Designing a minibinder against an Fe-S metabolism associated domain

An arginine on the target's first helix stands out at this site, beside a stretch rich in glutamate and aspartate. The target is an Fe-S metabolism associated domain-containing protein from Planctomycetota, possibly just one domain of it. All structures and outcomes here are model predictions, and experiments might show different effects on binding.

Target sequence: MNSVQTRLDRIIGEFSDLDGREKLELLLDYANSLAPLSQEYQSRKVSEDRRVPECQTPVFLWAEVTNGMASLIAEVAPEAPTVKGFVAILAAAIDGQPAAAACLLPDNVLEQMGLADVLGILRTRGLRAIVGRVNRGILNEMKPHDHHDQRTM

Starting design: SPELEKLMREFSKKFDKILAEYEKKLSDPKLSEKEREKIIEEFREAVKKLVKEFKKLAPHAADSSEDKEEAHRLAYSLRKKARLVIRRYE

Predicted structure:
Amino acid sequence: MNSVQTRLDRIIGEFSDLDGREKLELLLDYANSLAPLSQEYQSRKVSEDRRVPECQTPVFLWAEVTNGMASLIAEVAPEAPTVKGFVAILAAAIDGQPAAAACLLPDNVLEQMGLADVLGILRTRGLRAIVGRVNRGILNEMKPHDHHDQRTM
Amino acid sequence: SPELEKLMREFSKKFDKILAEYEKKLSDPKLSEKEREKIIEEFREAVKKLVKEFKKLAPHAADSSEDKEEAHRLAYSLRKKARLVIRRYE
Repeated sequence: MNSVQTRLDRIIGEFSDLDGREKLELLLDYANSLAPLSQEYQSRKVSEDRRVPECQTPVFLWAEVTNGMASLIAEVAPEAPTVKGFVAILAAAIDGQPAAAACLLPDNVLEQMGLADVLGILRTRGLRAIVGRVNRGILNEMKPHDHHDQRTM
Repeated sequence: SPELEKLMREFSKKFDKILAEYEKKLSDPKLSEKEREKIIEEFREAVKKLVKEFKKLAPHAADSSEDKEEAHRLAYSLRKKARLVIRRYE
């Protein structure tokens, strides 16, 4: 089992045996742990196309690899704290971990946490899209620097 | 209710014992990473079992919606304290 999956299994375990109210509370605690964007990323938010179009609320993502290690940088609109919490969970799972592990997030991670019923179908679709974008973003960042100027995250 | 207050004090005390036991184990500078991970998982399971037991007993002692909220807040606070302790040692 890779290091990212081990971290993710621990977080999934935190949600086990919780009812819906308790799951929401834990999710909001995670939301409070998501670091705000640095000044650099605030600039990049303006100049780069990083908005996740599948999400009704504004979500901006950078899934990056530095020295073989993944990081997830994100901004989530404050009116969507449950989305922010889920993004914080993904960051907790992948930050500082090998990129090869960080691009293998399960498609059903929301279901494994029992969050699909808590959040509803529209929110779940957007969050699943976020997982996919993280996986693809990390995988793309593992490629050599001979990329053209355009990124397809 | 006086019954719920007694139960809450009892379970807070049990939590403090579990926490003291596991913090002592985790403070050993000779632990391998694998040994530390095992101790953390045991602590996680001990807290989960304690909170589950409290949640089973608390409705018997709760007399009002205010009692139910108070019980909920304790369960939440014990889980949160455990999570913060685990992050310190991970």

The 90-residue binder meets the target with its second and third helices. Every edit is to the binder, and each variant is built on and compared with the working design, the best so far.

1. What does E37N, in helix 2, do? Result: The variant is a better predicted binder and becomes the working design. The salt bridge from E37 to the target's R10 becomes a hydrogen bond. Binder I40 now rests against R10, and binder R83 pairs with target E14, though binder K48 loses its hydrogen bonds. The shorter, neutral side chain may let the helix settle more closely around the arginine.

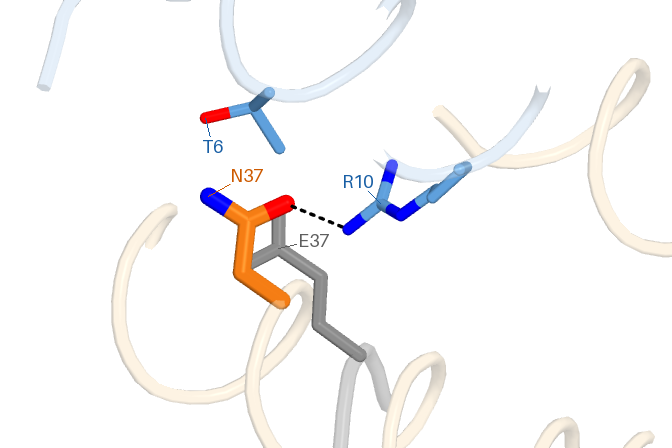
E37N near target T6 and R10, with the old side chain gray, the new one orange and target residues blue. These views use one predicted model apiece and draw its polar contacts as dashes; the text counts only contacts that most of the models share.

2. How do I40L in helix 2 and Y76L in helix 3 fare? Result: They give a far poorer predicted binder and are dropped. Before the edits, I40 touches target R10, while Y76 lies across target E25 and D29, hydrogen-bonding to D29. Leucine cannot make that bond, but the variant has no reliable placement, and either edit could be responsible.

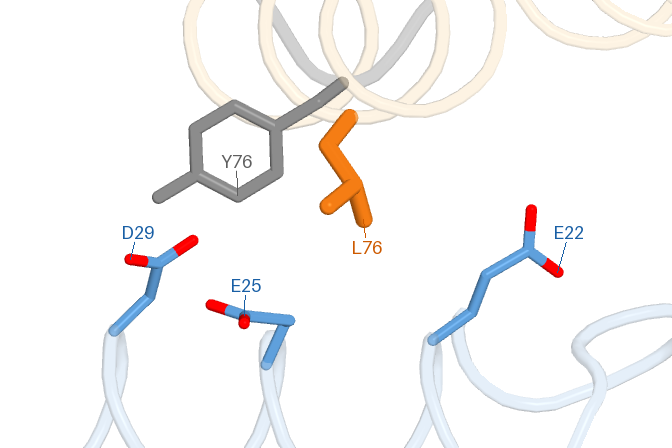
Y76L with target E22, E25 and D29.

3. What about I40R with R79A, in helix 3? Result: This is a much poorer predicted binder, so neither edit stays. Alanine cannot reproduce R79's salt bridge to target E22 or its contact with target L18, and arginine at 40 could repel target R10. Both explanations are inferences, since the model cannot settle on a binding position.

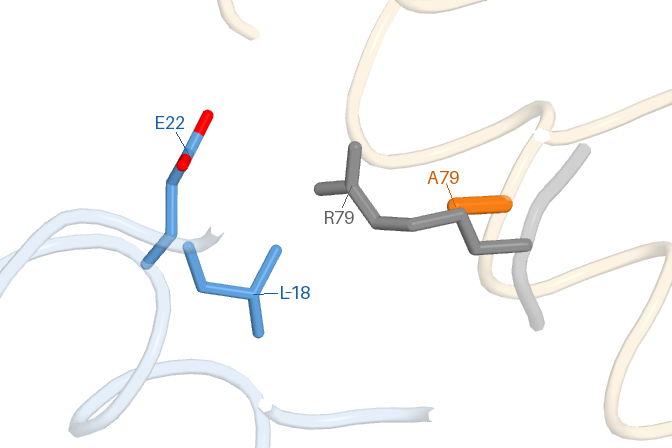
R79A with target L18 and E22.

4. What follows from I40V, plus E69M and R87K in helix 3? Result: A far poorer predicted binder emerges and is set aside. The edits shorten I40 beside target R10, remove the charge pairing E69 with target R21, and replace R87, which touches target A92 and hydrogen-bonds to its backbone. The new arrangement is too uncertain to single out a cause.

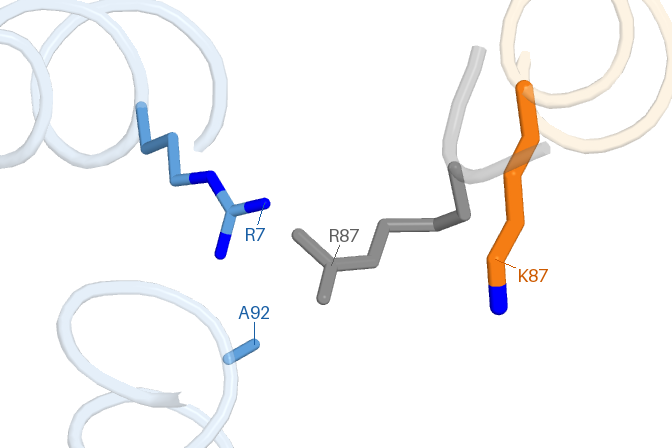
R87K with target R7 and A92.

5. How does E41Q in helix 2 combine with R83Y in helix 3? Result: The pair makes a much poorer predicted binder and is discarded. Position 41 trades its salt bridge to target R10 for a hydrogen bond. R83 bridges target E14 and D29 and lies against L26 and Y30; tyrosine keeps touching D29 and Y30 and hydrogen-bonds to S33 and the D29 backbone. Losing charge pairs at both positions plausibly outweighs the new bonds.

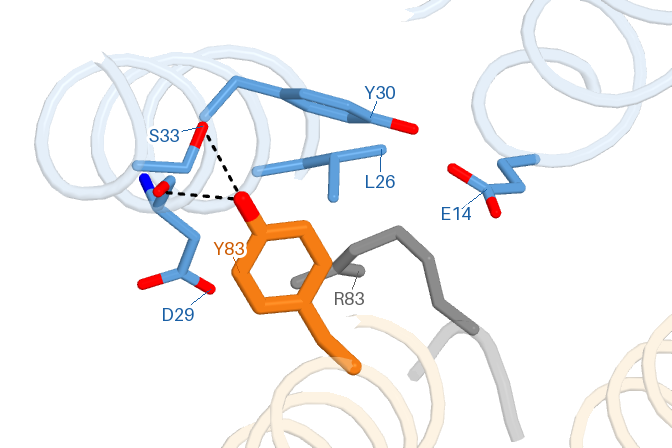
R83Y with target E14, L26, D29, Y30 and S33.

6. What happens with K55M in helix 2 and E90R at the binder's end? Result: The variant is a far poorer predicted binder, and the working design stands. K55 pairs with target E22, while E90 pairs with target R10 and contacts R7. The variant cannot be placed dependably, but methionine lacks the charge, and arginine at 90 would face like charges.

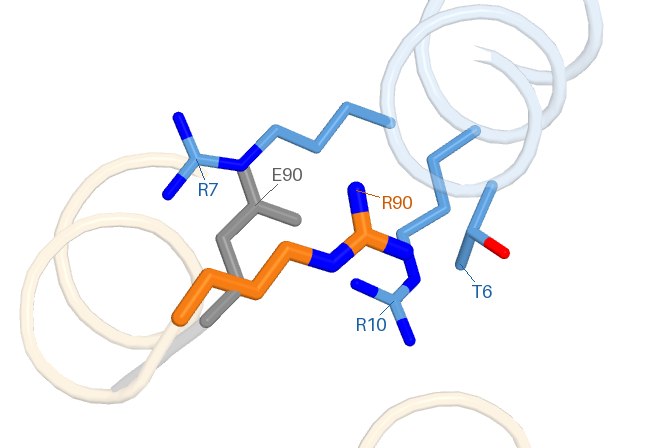
E90R overlaid on the earlier design's pose, with target T6, R7 and R10.

7. And E69R with K80L, both in helix 3? Result: These yield a much poorer predicted binder and are not kept. E69 forms a salt bridge with target R21, and K80 with target D29. Reversing one charge and removing the other probably spoils both pairings, although no trustworthy structure confirms it.

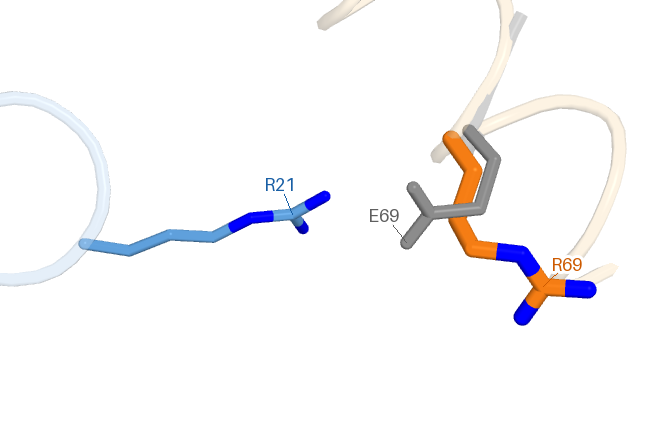
E69R overlaid on the earlier design's pose, with target R21.

8. What does E90Q do alone? Result: It produces a far poorer predicted binder and is dropped. Glutamine still touches target R10 but loses the salt bridge and the contacts with target R7. The binder shifts, and its N37, I40 and E41 let go of R10. In this design, the acid seems to help hold that cluster together.

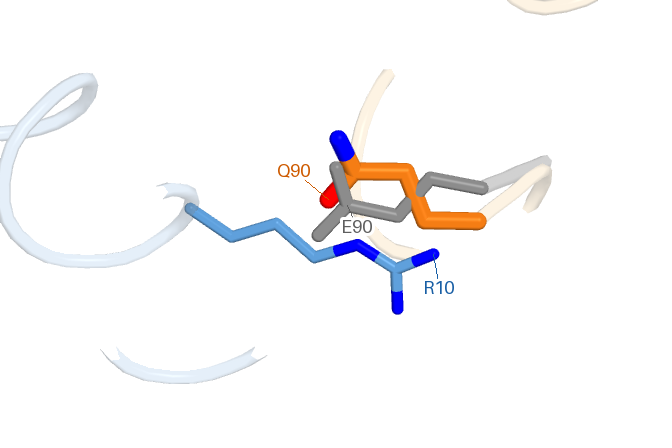
E90Q with target R10, the old binder overlaid on the new pose.

9. How does R83K compare? Result: It is a much poorer predicted binder, so arginine stays. Lysine keeps the salt bridge to target E14 but loses L26, D29 and Y30, and binder N37 and I40 part from target R10. Positive charge alone appears insufficient: arginine's broad, flat tip can probably span both acids while lying against the residues between them.

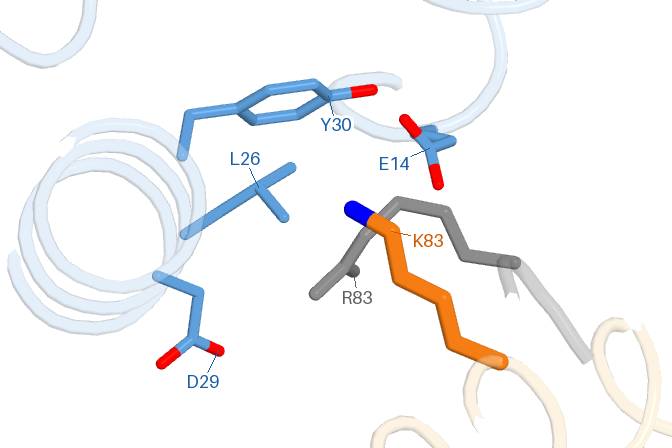
R83K with target E14, L26, D29 and Y30.

10. What comes of E41D with R73Q, in helix 3? Result: Together they make a better predicted binder, and both carry forward. The shorter acid keeps the salt bridge to target R10. R73 has no lasting contact, whereas Q73 grazes target R21, and binder H72 gains a hydrogen bond to R21. Less positive charge near R21 may help, but neither edit is tested alone.

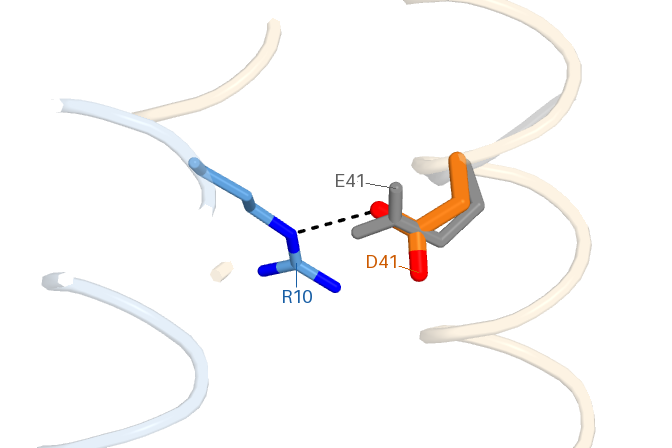
E41D with target R10.

11. What about R44I and K49A in helix 2, with R87M? Result: The working design gives way to a better predicted binder carrying all three. R44 hydrogen-bonds to the backbone of target R10 but crowds it with a like charge; isoleucine simply packs against it. Position 49 stays clear of the target, M87 gives up faint contacts, and binder E90 gains a salt bridge to target R7. Relief of repulsion is plausible, though credit cannot be assigned to one edit.

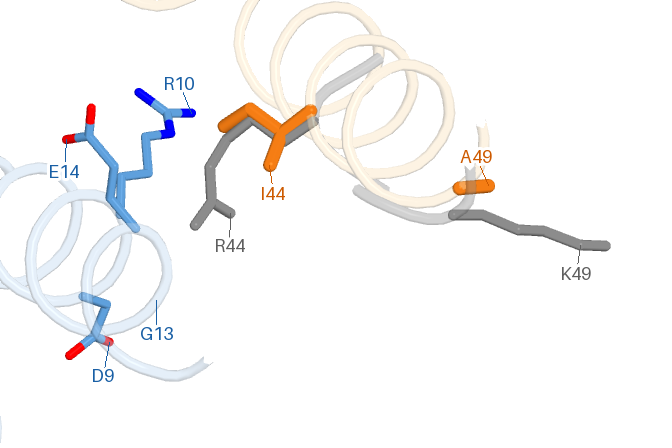
R44I and K49A with target D9, R10, G13 and E14.

12. How do D41V and K55L fare? Result: The outcome is a far poorer predicted binder, which is discarded. Nonpolar side chains replace the salt-bridge partners of target R10 and E22, respectively. Either loss could matter, and the model finds no convincing complex.

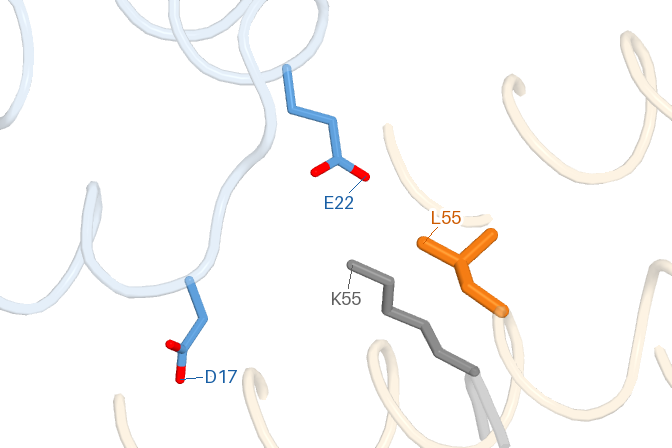
K55L with target D17 and E22.

13. What do Q73R, Y76G and E90Q do together? Result: The variant is about as good a predicted binder, and the working design stays. G76 gives up target E25 and D29, R73 makes no lasting contact, and binder K80 loses D29. Q90 forms no salt bridges but still touches target R7 and hydrogen-bonds to R10. The contacts do not explain the tolerance, but E90Q's effect evidently depends on the surrounding sequence.

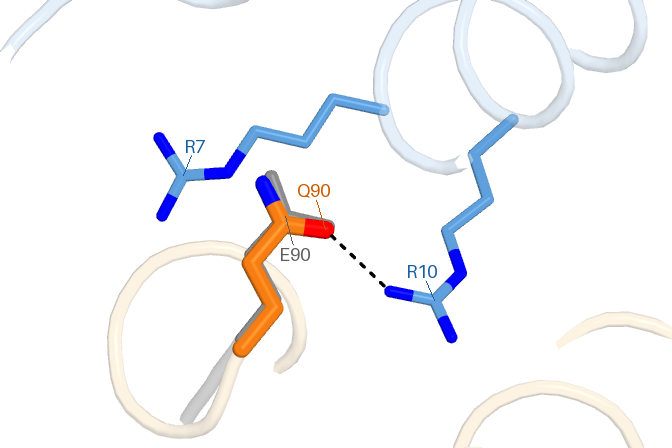
E90Q with target R7 and R10.

14. What does I86T, in helix 3, change? Result: It is a comparable predicted binder and is not adopted. Both side chains only brush target R10, while binder N37 adds a backbone hydrogen bond to that arginine. Position 86 seems too peripheral for this edit to matter.

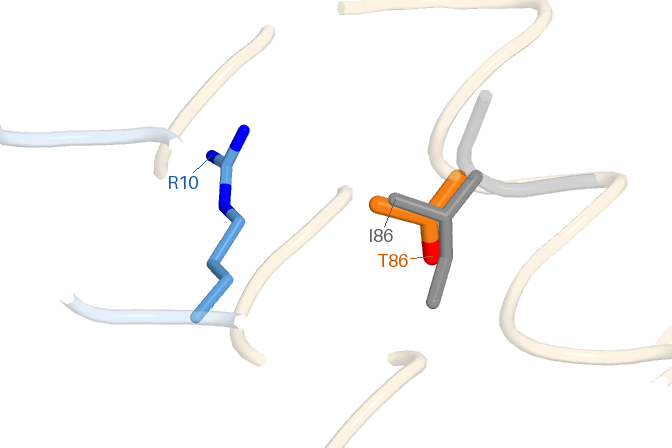
I86T with target R10.

15. How does N37L turn out? Result: Leucine makes a far poorer predicted binder, so asparagine remains. The hydrogen bond to target R10 dwindles to a faint touch, binder I40 leaves R10, and binder R83 loses its salt bridge to target E14. A hydrogen-bond acceptor at 37 probably helps position the arginine.

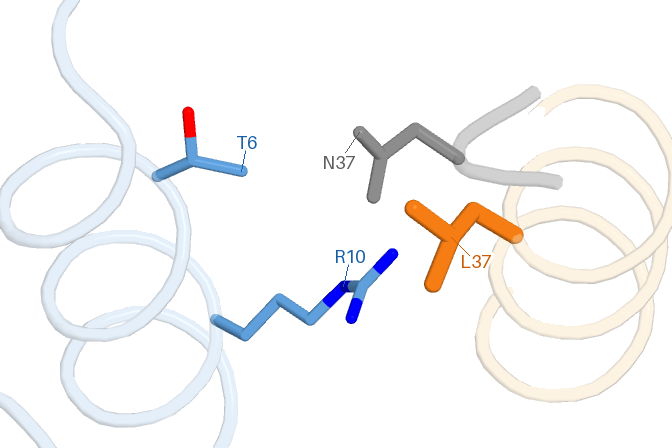
N37L with target T6 and R10.

16. What results from K55R, Y76A and R79F? Result: This much poorer predicted binder is set aside. R55 keeps the salt bridge to target E22, but A76 loses target E25 and D29, and F79 loses target L18 and E22. Since variant 13 tolerates losing the tyrosine, R79F is a reasonable suspect, though it is not isolated.

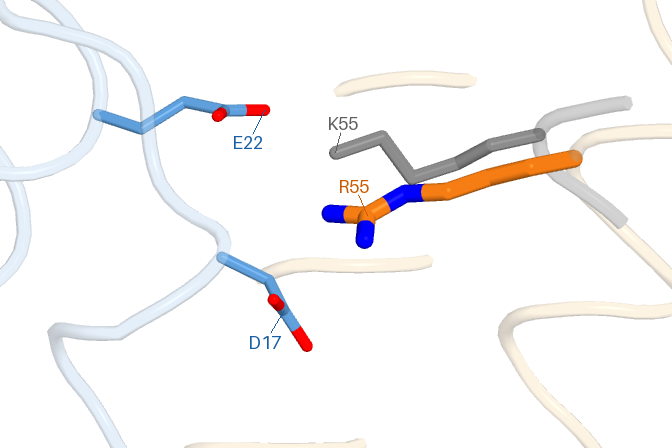
K55R with target D17 and E22.

The best design overall is variant 11, carrying E37N, E41D, R44I, K49A, R73Q and R87M. It is a far better predicted binder than the start, with a confidently modelled interface.

Final design: SPELEKLMREFSKKFDKILAEYEKKLSDPKLSEKERNKIIDEFIEAVKALVKEFKKLAPHAADSSEDKEEAHQLAYSLRKKARLVIMRYE

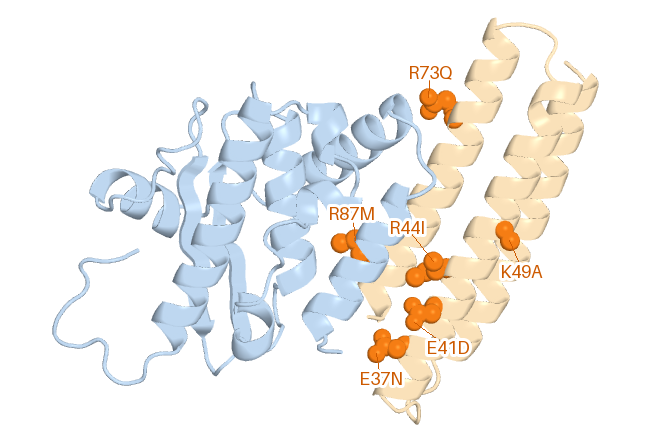
The whole final complex, with the target pale blue, the binder pale orange and side chains that differ from the start as orange spheres.

What does this target want from a binder? Around its R10, the predictions favor a short polar amide at binder position 37, an acid at 41, and isoleucines at 40 and 44. Glutamate at 90 reaches both R7 and R10, although glutamine is tolerated in one combination.

Across the target's acidic stretch, they favor arginine at binder position 83, spanning E14 and D29 while touching L26 and Y30. Binder K55 and R79 pair with target E22, K80 with target D29, and E69 with target R21, though these are only edited in combinations. Binder H72 contacts target R21 and E25, while Y76 covers target E25 and D29 but appears dispensable in at least one setting.

The predictions argue most directly against leucine at 37 and lysine at 83. More tentatively, they discourage adding positive charge near the target's arginines or replacing salt-bridge partners with nonpolar side chains.